# Fitting a nanobody to a chalcone isomerase family protein

A site that mixes exposed hydrocarbon with charged side chains poses a double problem: a binder must cover the nonpolar groups while leaving nearby charges with either water or a partner. Such a site was presented here by a chalcone isomerase family protein from Alloalcanivorax, possibly a single domain of it. The binder was a nanobody of 116 residues.

Target sequence: MFAVVLCPILSATVGARPFDAMPACSQAEVKALRFITVGRASLHRPDCNTTSPLSAPLRLDFTYYREIPGDAFAKAARKIIKRNLPAVAFKRLASRIDAFNAAYQTIQEGDRYSLDYHADGTLVLLLNGEAVAREKGDDFASAYLSIWFGERPYSDALKAALMDVGS

Starting nanobody: EVQLVESGGGLVQAGGSLRLFCAASGFPSDSIFSAWLRQAPGKRREWVALILRSGSTEYADSVKDRFTISRDNAKNTVSLQMNSLKPEDTAIYFCARLRLDFELLWGQGTQVTVSS

Modelled complex:
Amino acid sequence: MFAVVLCPILSATVGARPFDAMPACSQAEVKALRFITVGRASLHRPDCNTTSPLSAPLRLDFTYYREIPGDAFAKAARKIIKRNLPAVAFKRLASRIDAFNAAYQTIQEGDRYSLDYHADGTLVLLLNGEAVAREKGDDFASAYLSIWFGERPYSDALKAALMDVGS
Amino acid sequence: EVQLVESGGGLVQAGGSLRLFCAASGFPSDSIFSAWLRQAPGKRREWVALILRSGSTEYADSVKDRFTISRDNAKNTVSLQMNSLKPEDTAIYFCARLRLDFELLWGQGTQVTVSS
């Protein structure tokens, strides 16, 4: 397990904080084949000392070390969301999931995807800081975040590493 | 059902060469990358070579310039040419494929033994 913990700056500025200013509360390598690191993930929250369930606002960052095709992201996301939801719930969300996933592009070494979960319930996908998709709704955001934090996530090891905040 | 089957392993003298093959059976699918890994006696499994969907290749430092990974999309095969073999290359060699849905497939492994 590989984790780096950054303590947040406790001094709060009055008003909304931009997502870029939220501290990284946890970091982890993203592995394929259990032995090949393809990227690094970090979870950013306003307060890293909480053990509360994941809630807005938050940012989930992924920096990649290798080319990954855009259709691979879309296919994996759909498969994992589906296995984490009851069939009725997935069916209700499927068209919104497919529309959001259509924004994935092939990425190269050094490219970064971010997921920004806003307090108003909007989930935004960013590629290198530029928004490429958005979808409103806490129901959608919760379903989408289940890829990494659901009962059957992409990787149990990655989930555990990202959830090990405030240690 | 897609299966991966390795072949081409065996016994070879130090300094010699072997070529390993990995064939996919069942319905072929595109992949994020294909890779060769190895596990020497008493050691952890380690990757040695990979080939990306684009055709770009990467090698572990221990095999760089001696091993070459290649792919034949028409035959749905991946191969590993191993030259200038050393006793330290003795291991079970596994092929693996990371599918587009991030599903990981493994072969059964093929033994390579390099005698001094």

All structures and binding outcomes were predicted by computer, not measured. Numbering runs sequentially along each chain and follows no antibody scheme. Residues belong to the nanobody unless marked as the target's, and a script chose the replacements.

## The three binding loops

The first design combined S31T + F33G + D101N. In the CDR1 loop, S31 had no steady partner and F33 lay against target A32, L33 and I36. In CDR3, D101 touched target K75 and formed a salt bridge with target K79. Computed binding went down sharply from the start, and no reliable pose emerged. Losing both an aromatic ring and a charge could explain this, although their effects could not be separated.

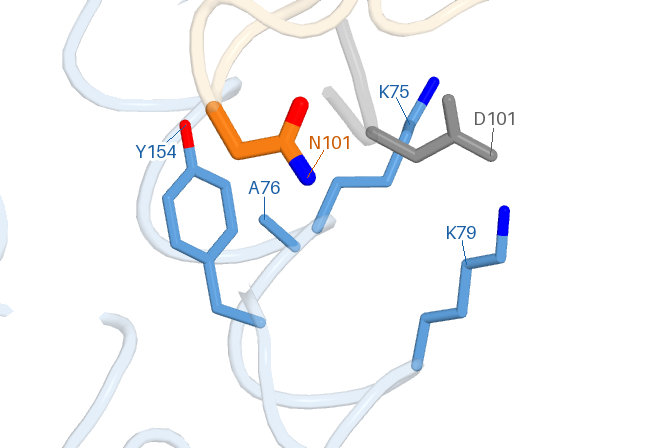
D101N is laid onto the earlier pose near target K75, A76 and K79, with the old side chain gray, the new one orange and target residues blue. In every panel, a dashed line is a polar contact in that particular model; the text counts only contacts that most of the models share.

R53N replaced a CDR2 arginine that rested on target P69 and paired with target D71. The design ranked about the same and was not kept. Asparagine still reached the proline but lost the salt bridge. Gains elsewhere, including a backbone hydrogen bond between S54 and target E67, may have compensated.

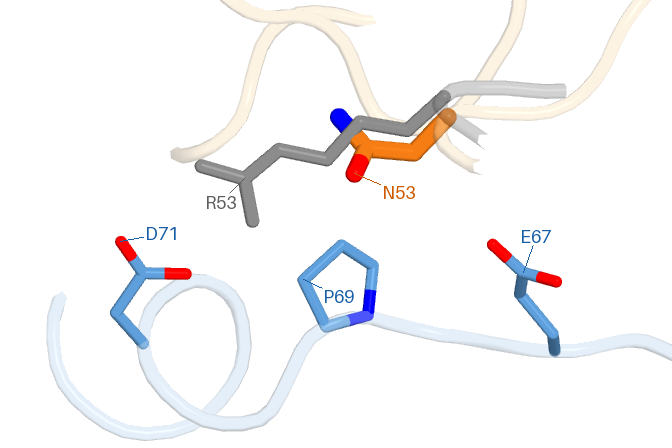
R53N is shown with target E67, P69 and D71.

Next came L50E + F102Y + L104D. L50 had grazed target I36 and R66, F102 had sat against target A72, A76 and Y154, and L104 had touched target L33. Computed binding was essentially unchanged, so the start remained the best design so far. E50 paired with target R66, and D104 hydrogen-bonded to the backbone of target L33 and R34. However, Y102 made almost no contact, and E58 and D101 lost their salt bridges, so gains and losses plausibly cancelled.

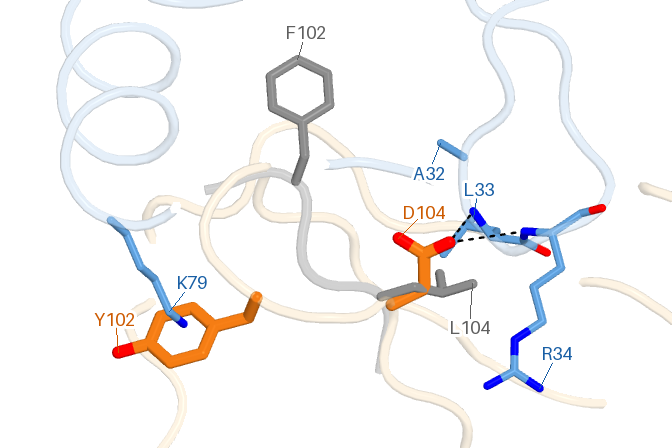
F102Y + L104D is shown with target A32, L33, R34 and K79, with the old binder laid onto the new pose.

L100Q altered a CDR3 leucine that lay on target A72. This design ranked worse and could not be placed with confidence. A polar amide was probably a poorer neighbor for the alanine's methyl group.

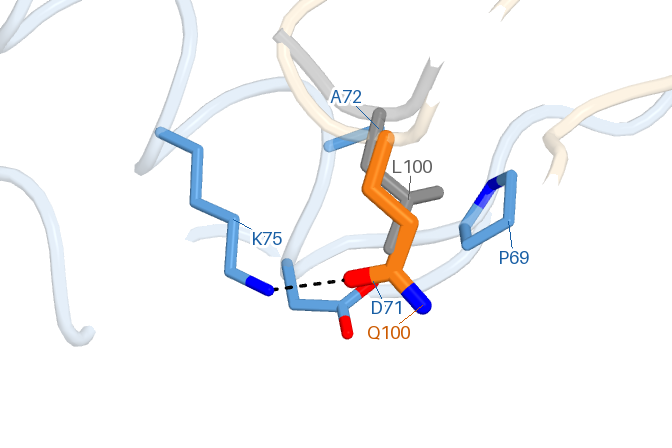
L100Q appears beside target P69, D71, A72 and K75.

In I32L + A35M + L104F, the old I32 had contacted target P69 and A72, A35 had brushed target L33 and I36, and L104 had met target L33. Computed binding went down steeply, leaving no dependable pose. All the new residues were nonpolar, which suggested a problem of shape, perhaps crowding around target L33.

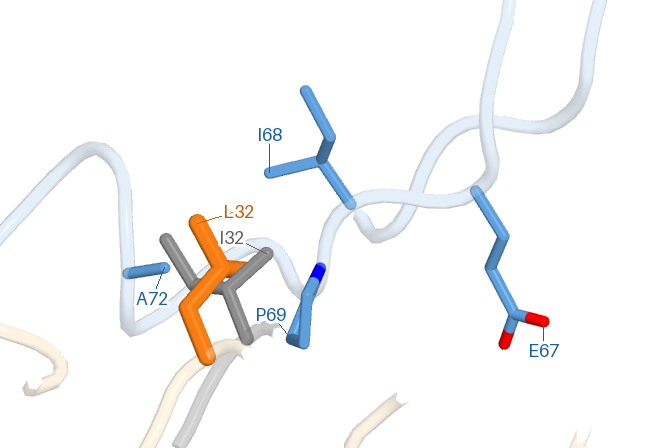
I32L is shown with target E67, I68, P69 and A72.

## The charged rim and its nonpolar neighbors

D101H changed only the aspartate beside target K75 and K79. The design ranked far worse, and its placement was uncertain. Histidine is bulkier and mostly neutral, so the result suggested that a small acid suited these lysines.

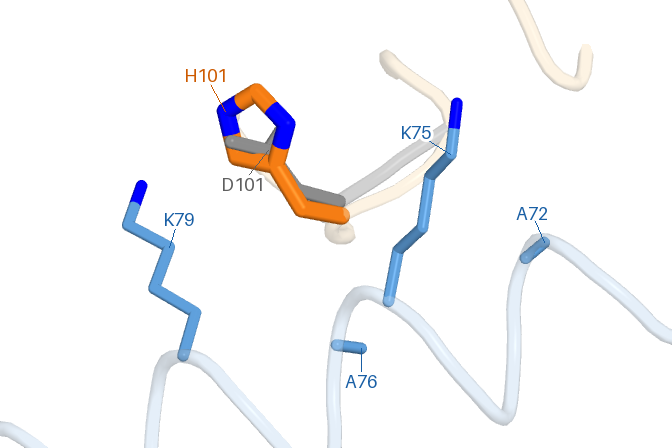
D101H appears with target A72, K75, A76 and K79.

S54E replaced the CDR2 serine that hydrogen-bonded to target E67. Computed binding went down by a large margin. No trustworthy pose was available, but a likely cause was the exchange of a hydrogen-bond donor for a carboxylate that would repel the target's glutamate.

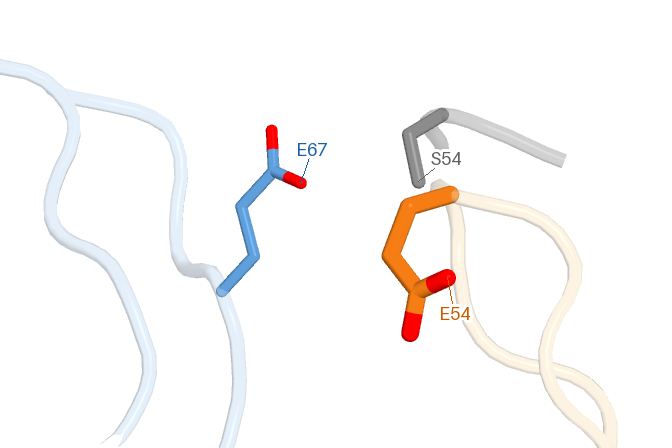
S54E is shown beside target E67.

The design L52V + D101P + L104Y changed a leucine at the edge of target E67, the partner of target K79, and a leucine on target L33. It ranked far worse and had no settled pose. Proline removed the charge and may have distorted CDR3, though the other replacements could also have contributed.

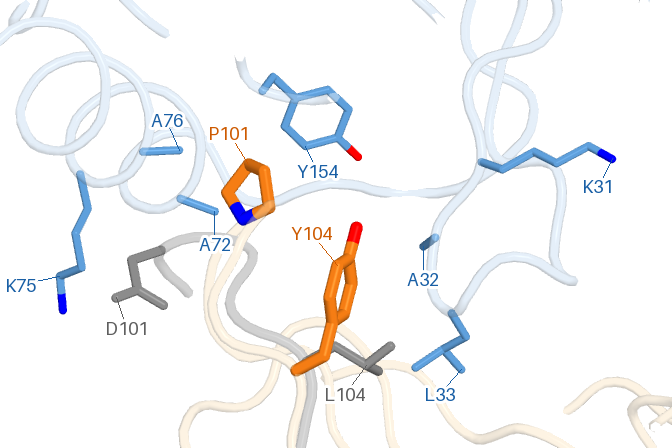
D101P + L104Y is laid onto the earlier pose near target A32, L33, K75 and A76.

I32F + R53H + D101F put rings where I32 had met target P69 and A72, R53 had paired with target D71, and D101 had paired with target K79. Computed binding went far down, and the complex was poorly defined. Added bulk and lost charge pairing were both plausible causes.

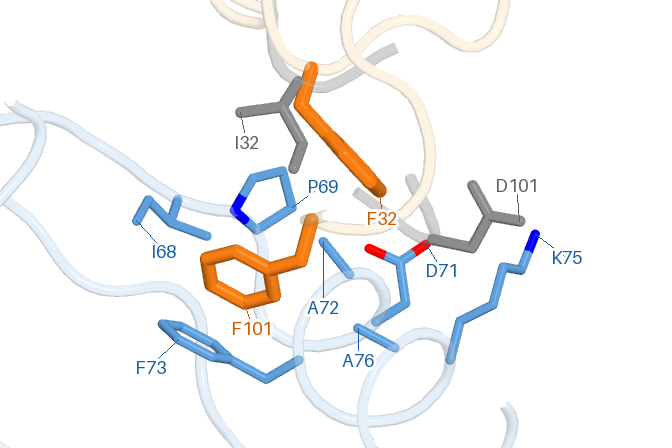
D101F + I32F is laid onto the earlier pose near target I68, P69, A72 and K75.

F33L + L52G + D101N changed the ring on target A32, L33 and I36, the leucine near target E67, and the aspartate at target K79. This combination ranked far worse, with no reliable contacts to inspect. Asparagine keeps roughly the shape of aspartate without its charge, but the two smaller side chains may equally have weakened packing.

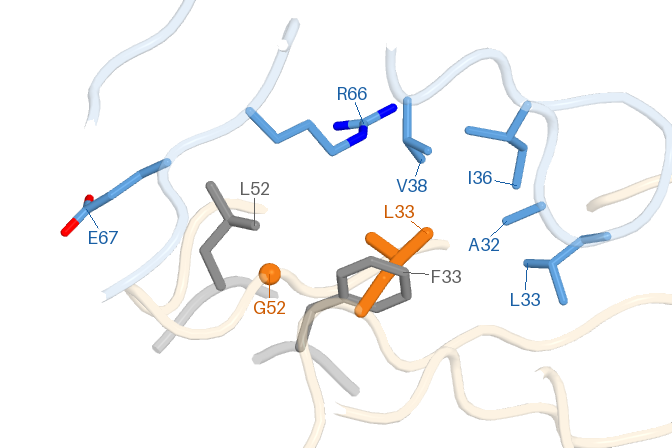
F33L + L52G appears with target A32, L33, I36, V38, R66 and E67.

In A96I + L100I + D101Y, all the replacements fell in CDR3, at residues that had touched target L33, target A72, and target K75 and K79, respectively. Computed binding went down heavily, and no clear pose remained. Every design lacking D101 had fared similarly, although only D101H isolated that position.

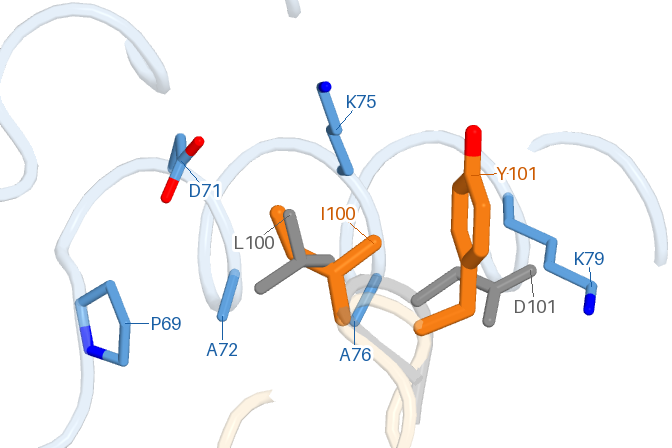
L100I + D101Y is shown with target P69, A72, K75 and K79.

## Around the target's P69 loop

R53T + E58R + L104N replaced the salt-bridge partners of target D71 and R66, along with the leucine on target L33. The design ranked better and became the best design so far. T53 only brushed target P69, R58 paired with target E109, and N104 stayed against target L33. Elsewhere, I32 and F102 reached target I68, and L98 reached target A32. This added packing may have helped, but no single replacement could be credited.

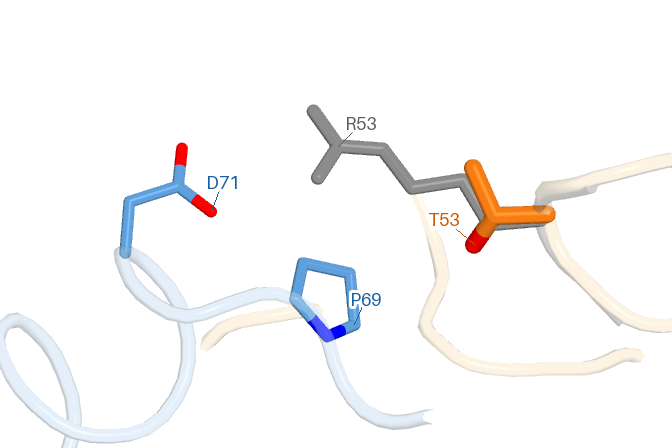
R53T appears beside target P69 and D71.

On that background, I32V shortened a side chain that touched target I68, P69 and A72. Computed binding went up, and the replacement was carried forward. Valine kept target I68 and P69 while giving up target A72. The contacts alone did not explain the gain; perhaps the smaller branched residue fitted with less strain.

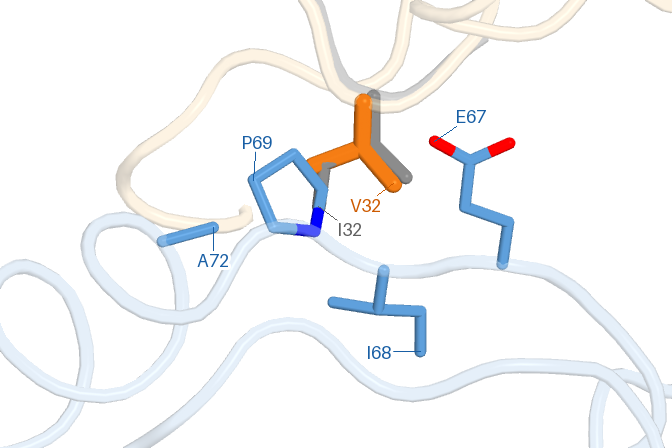
I32V is shown with target E67, I68, P69 and A72.

T53R restored arginine where threonine now rested on target P69. It ranked better and was kept. Arginine preserved that contact and recovered the salt bridge to target D71, the likely source of the gain. Since R53N had earlier made little difference, the value of this bridge seemed to depend on its surroundings.

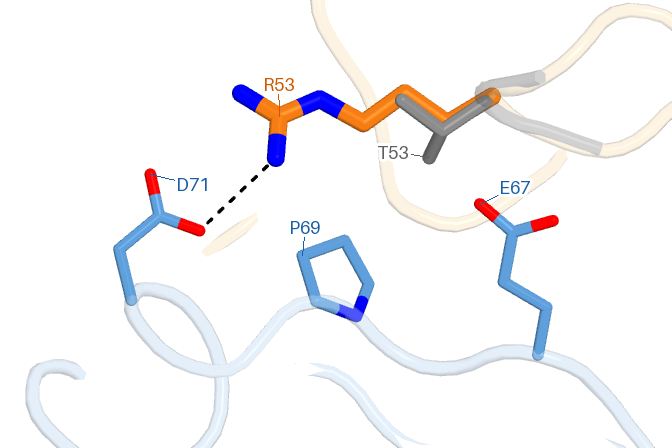
T53R appears with target E67, P69 and D71.

## The helix face and the target's L33 loop

F102Y added a hydroxyl to a ring nestled among target I68, A72, F73, A76 and Y154. Computed binding went down sharply from the best design so far. Tyrosine lay against target I80 and Y154 instead, and V32 lost target P69. The largely nonpolar pocket apparently accommodated the hydroxyl poorly. Tyrosine had also left it in L50E + F102Y + L104D, where the accompanying replacements may have masked the cost.

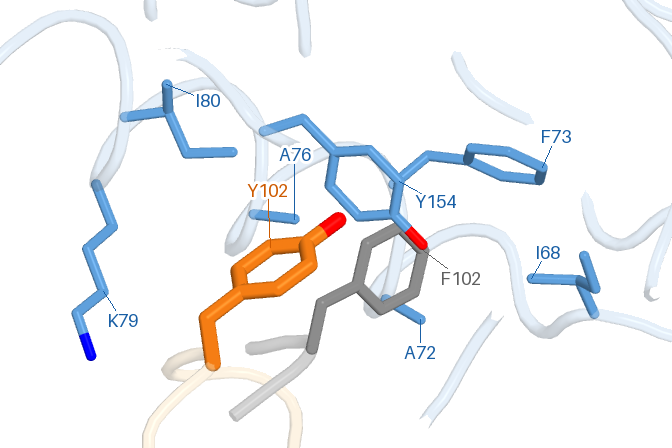
F102Y is shown among target I68, A72, F73, A76, I80 and Y154.

R58E + N104E changed an arginine that by now scarcely reached target E109 and an asparagine on target L33. The pair ranked better, and both were carried forward. E58 regained its salt bridge with target R66, while E104 lay against target L33 and hydrogen-bonded to its backbone. Either could have supplied the gain, which came even though R45 approached the like-charged target R34.

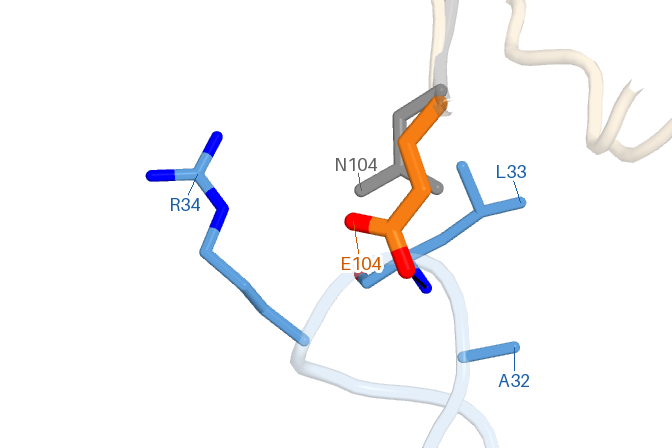
N104E appears beside target A32, L33 and R34.

S54G + L100K replaced the serine hydrogen-bonded to target E67 and a leucine that skimmed target P69, D71, A72 and K75. Computed binding went far down. Glycine lost the hydrogen bonds, L52 lost its contact with target E67, and K100 lay against target K75. Lost bonding and neighboring positive charges probably outweighed a new salt bridge between E104 and target R34.

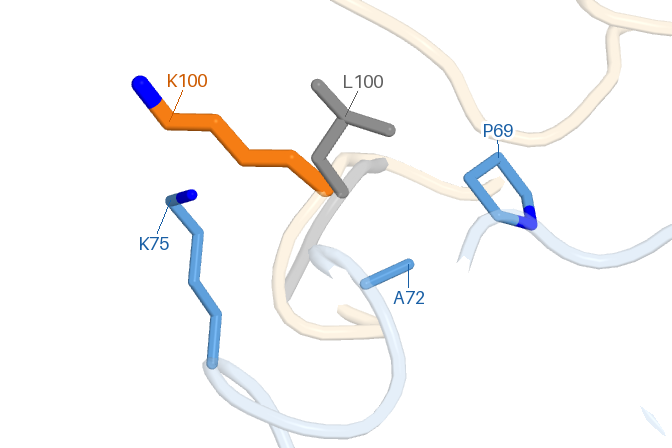
L100K is shown with target P69, A72 and K75.

L50P + A96G + F102V trimmed the leucine on target I36 and R66, the alanine on target L33, and the ring in the pocket around target F73. The design ranked far worse. P50 and G96 hardly reached the target, and V102 touched target A76, I80 and Y154 but no longer target I68, A72 or F73. The smaller residues probably left the interface underfilled.

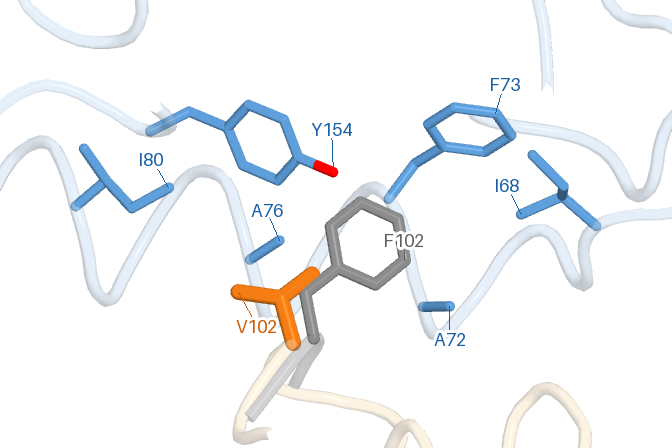
F102V appears among target I68, A72, F73, A76, I80 and Y154.

## The whole interface

The best design overall was the one produced by R58E + N104E, and it ranked far better than the start, with a confidently predicted interface. Because positions 53 and 58 had returned to their original residues, its net change was only I32V + L104E.

Final nanobody: EVQLVESGGGLVQAGGSLRLFCAASGFPSDSVFSAWLRQAPGKRREWVALILRSGSTEYADSVKDRFTISRDNAKNTVSLQMNSLKPEDTAIYFCARLRLDFEELWGQGTQVTVSS

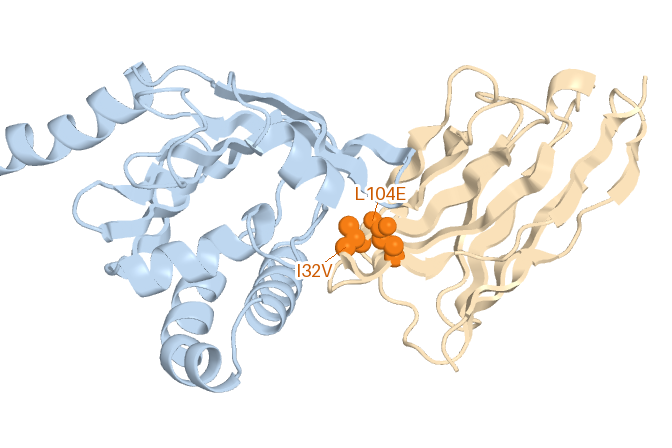
The final complex is shown with the target pale blue, the binder pale orange and the side chains that differ from the start as orange spheres.

The predictions favored a binder that covered two nonpolar patches. At one, F102 filled the pocket formed by target I68, A72, F73, A76 and Y154, while a compact V32 met target I68 and P69. At the other, F33, L50, A96 and L98 joined framework L37, W47 and W106 around target A32, L33, F35, I36 and V38, although none of these was tested alone.

Around those patches, the predictions favored matched polar partners: D101 for target K79, R53 for target D71, E58 for target R66, the S54 hydroxyl for target E67, and E104 for the backbone of target L33. Single replacements argued against tyrosine at 102, histidine at 101, glutamate at 54 and, less strongly, glutamine at 100. Combined replacements suggested, with less certainty, avoiding aromatic residues at 32 and 104 and smaller side chains at 33 and 102.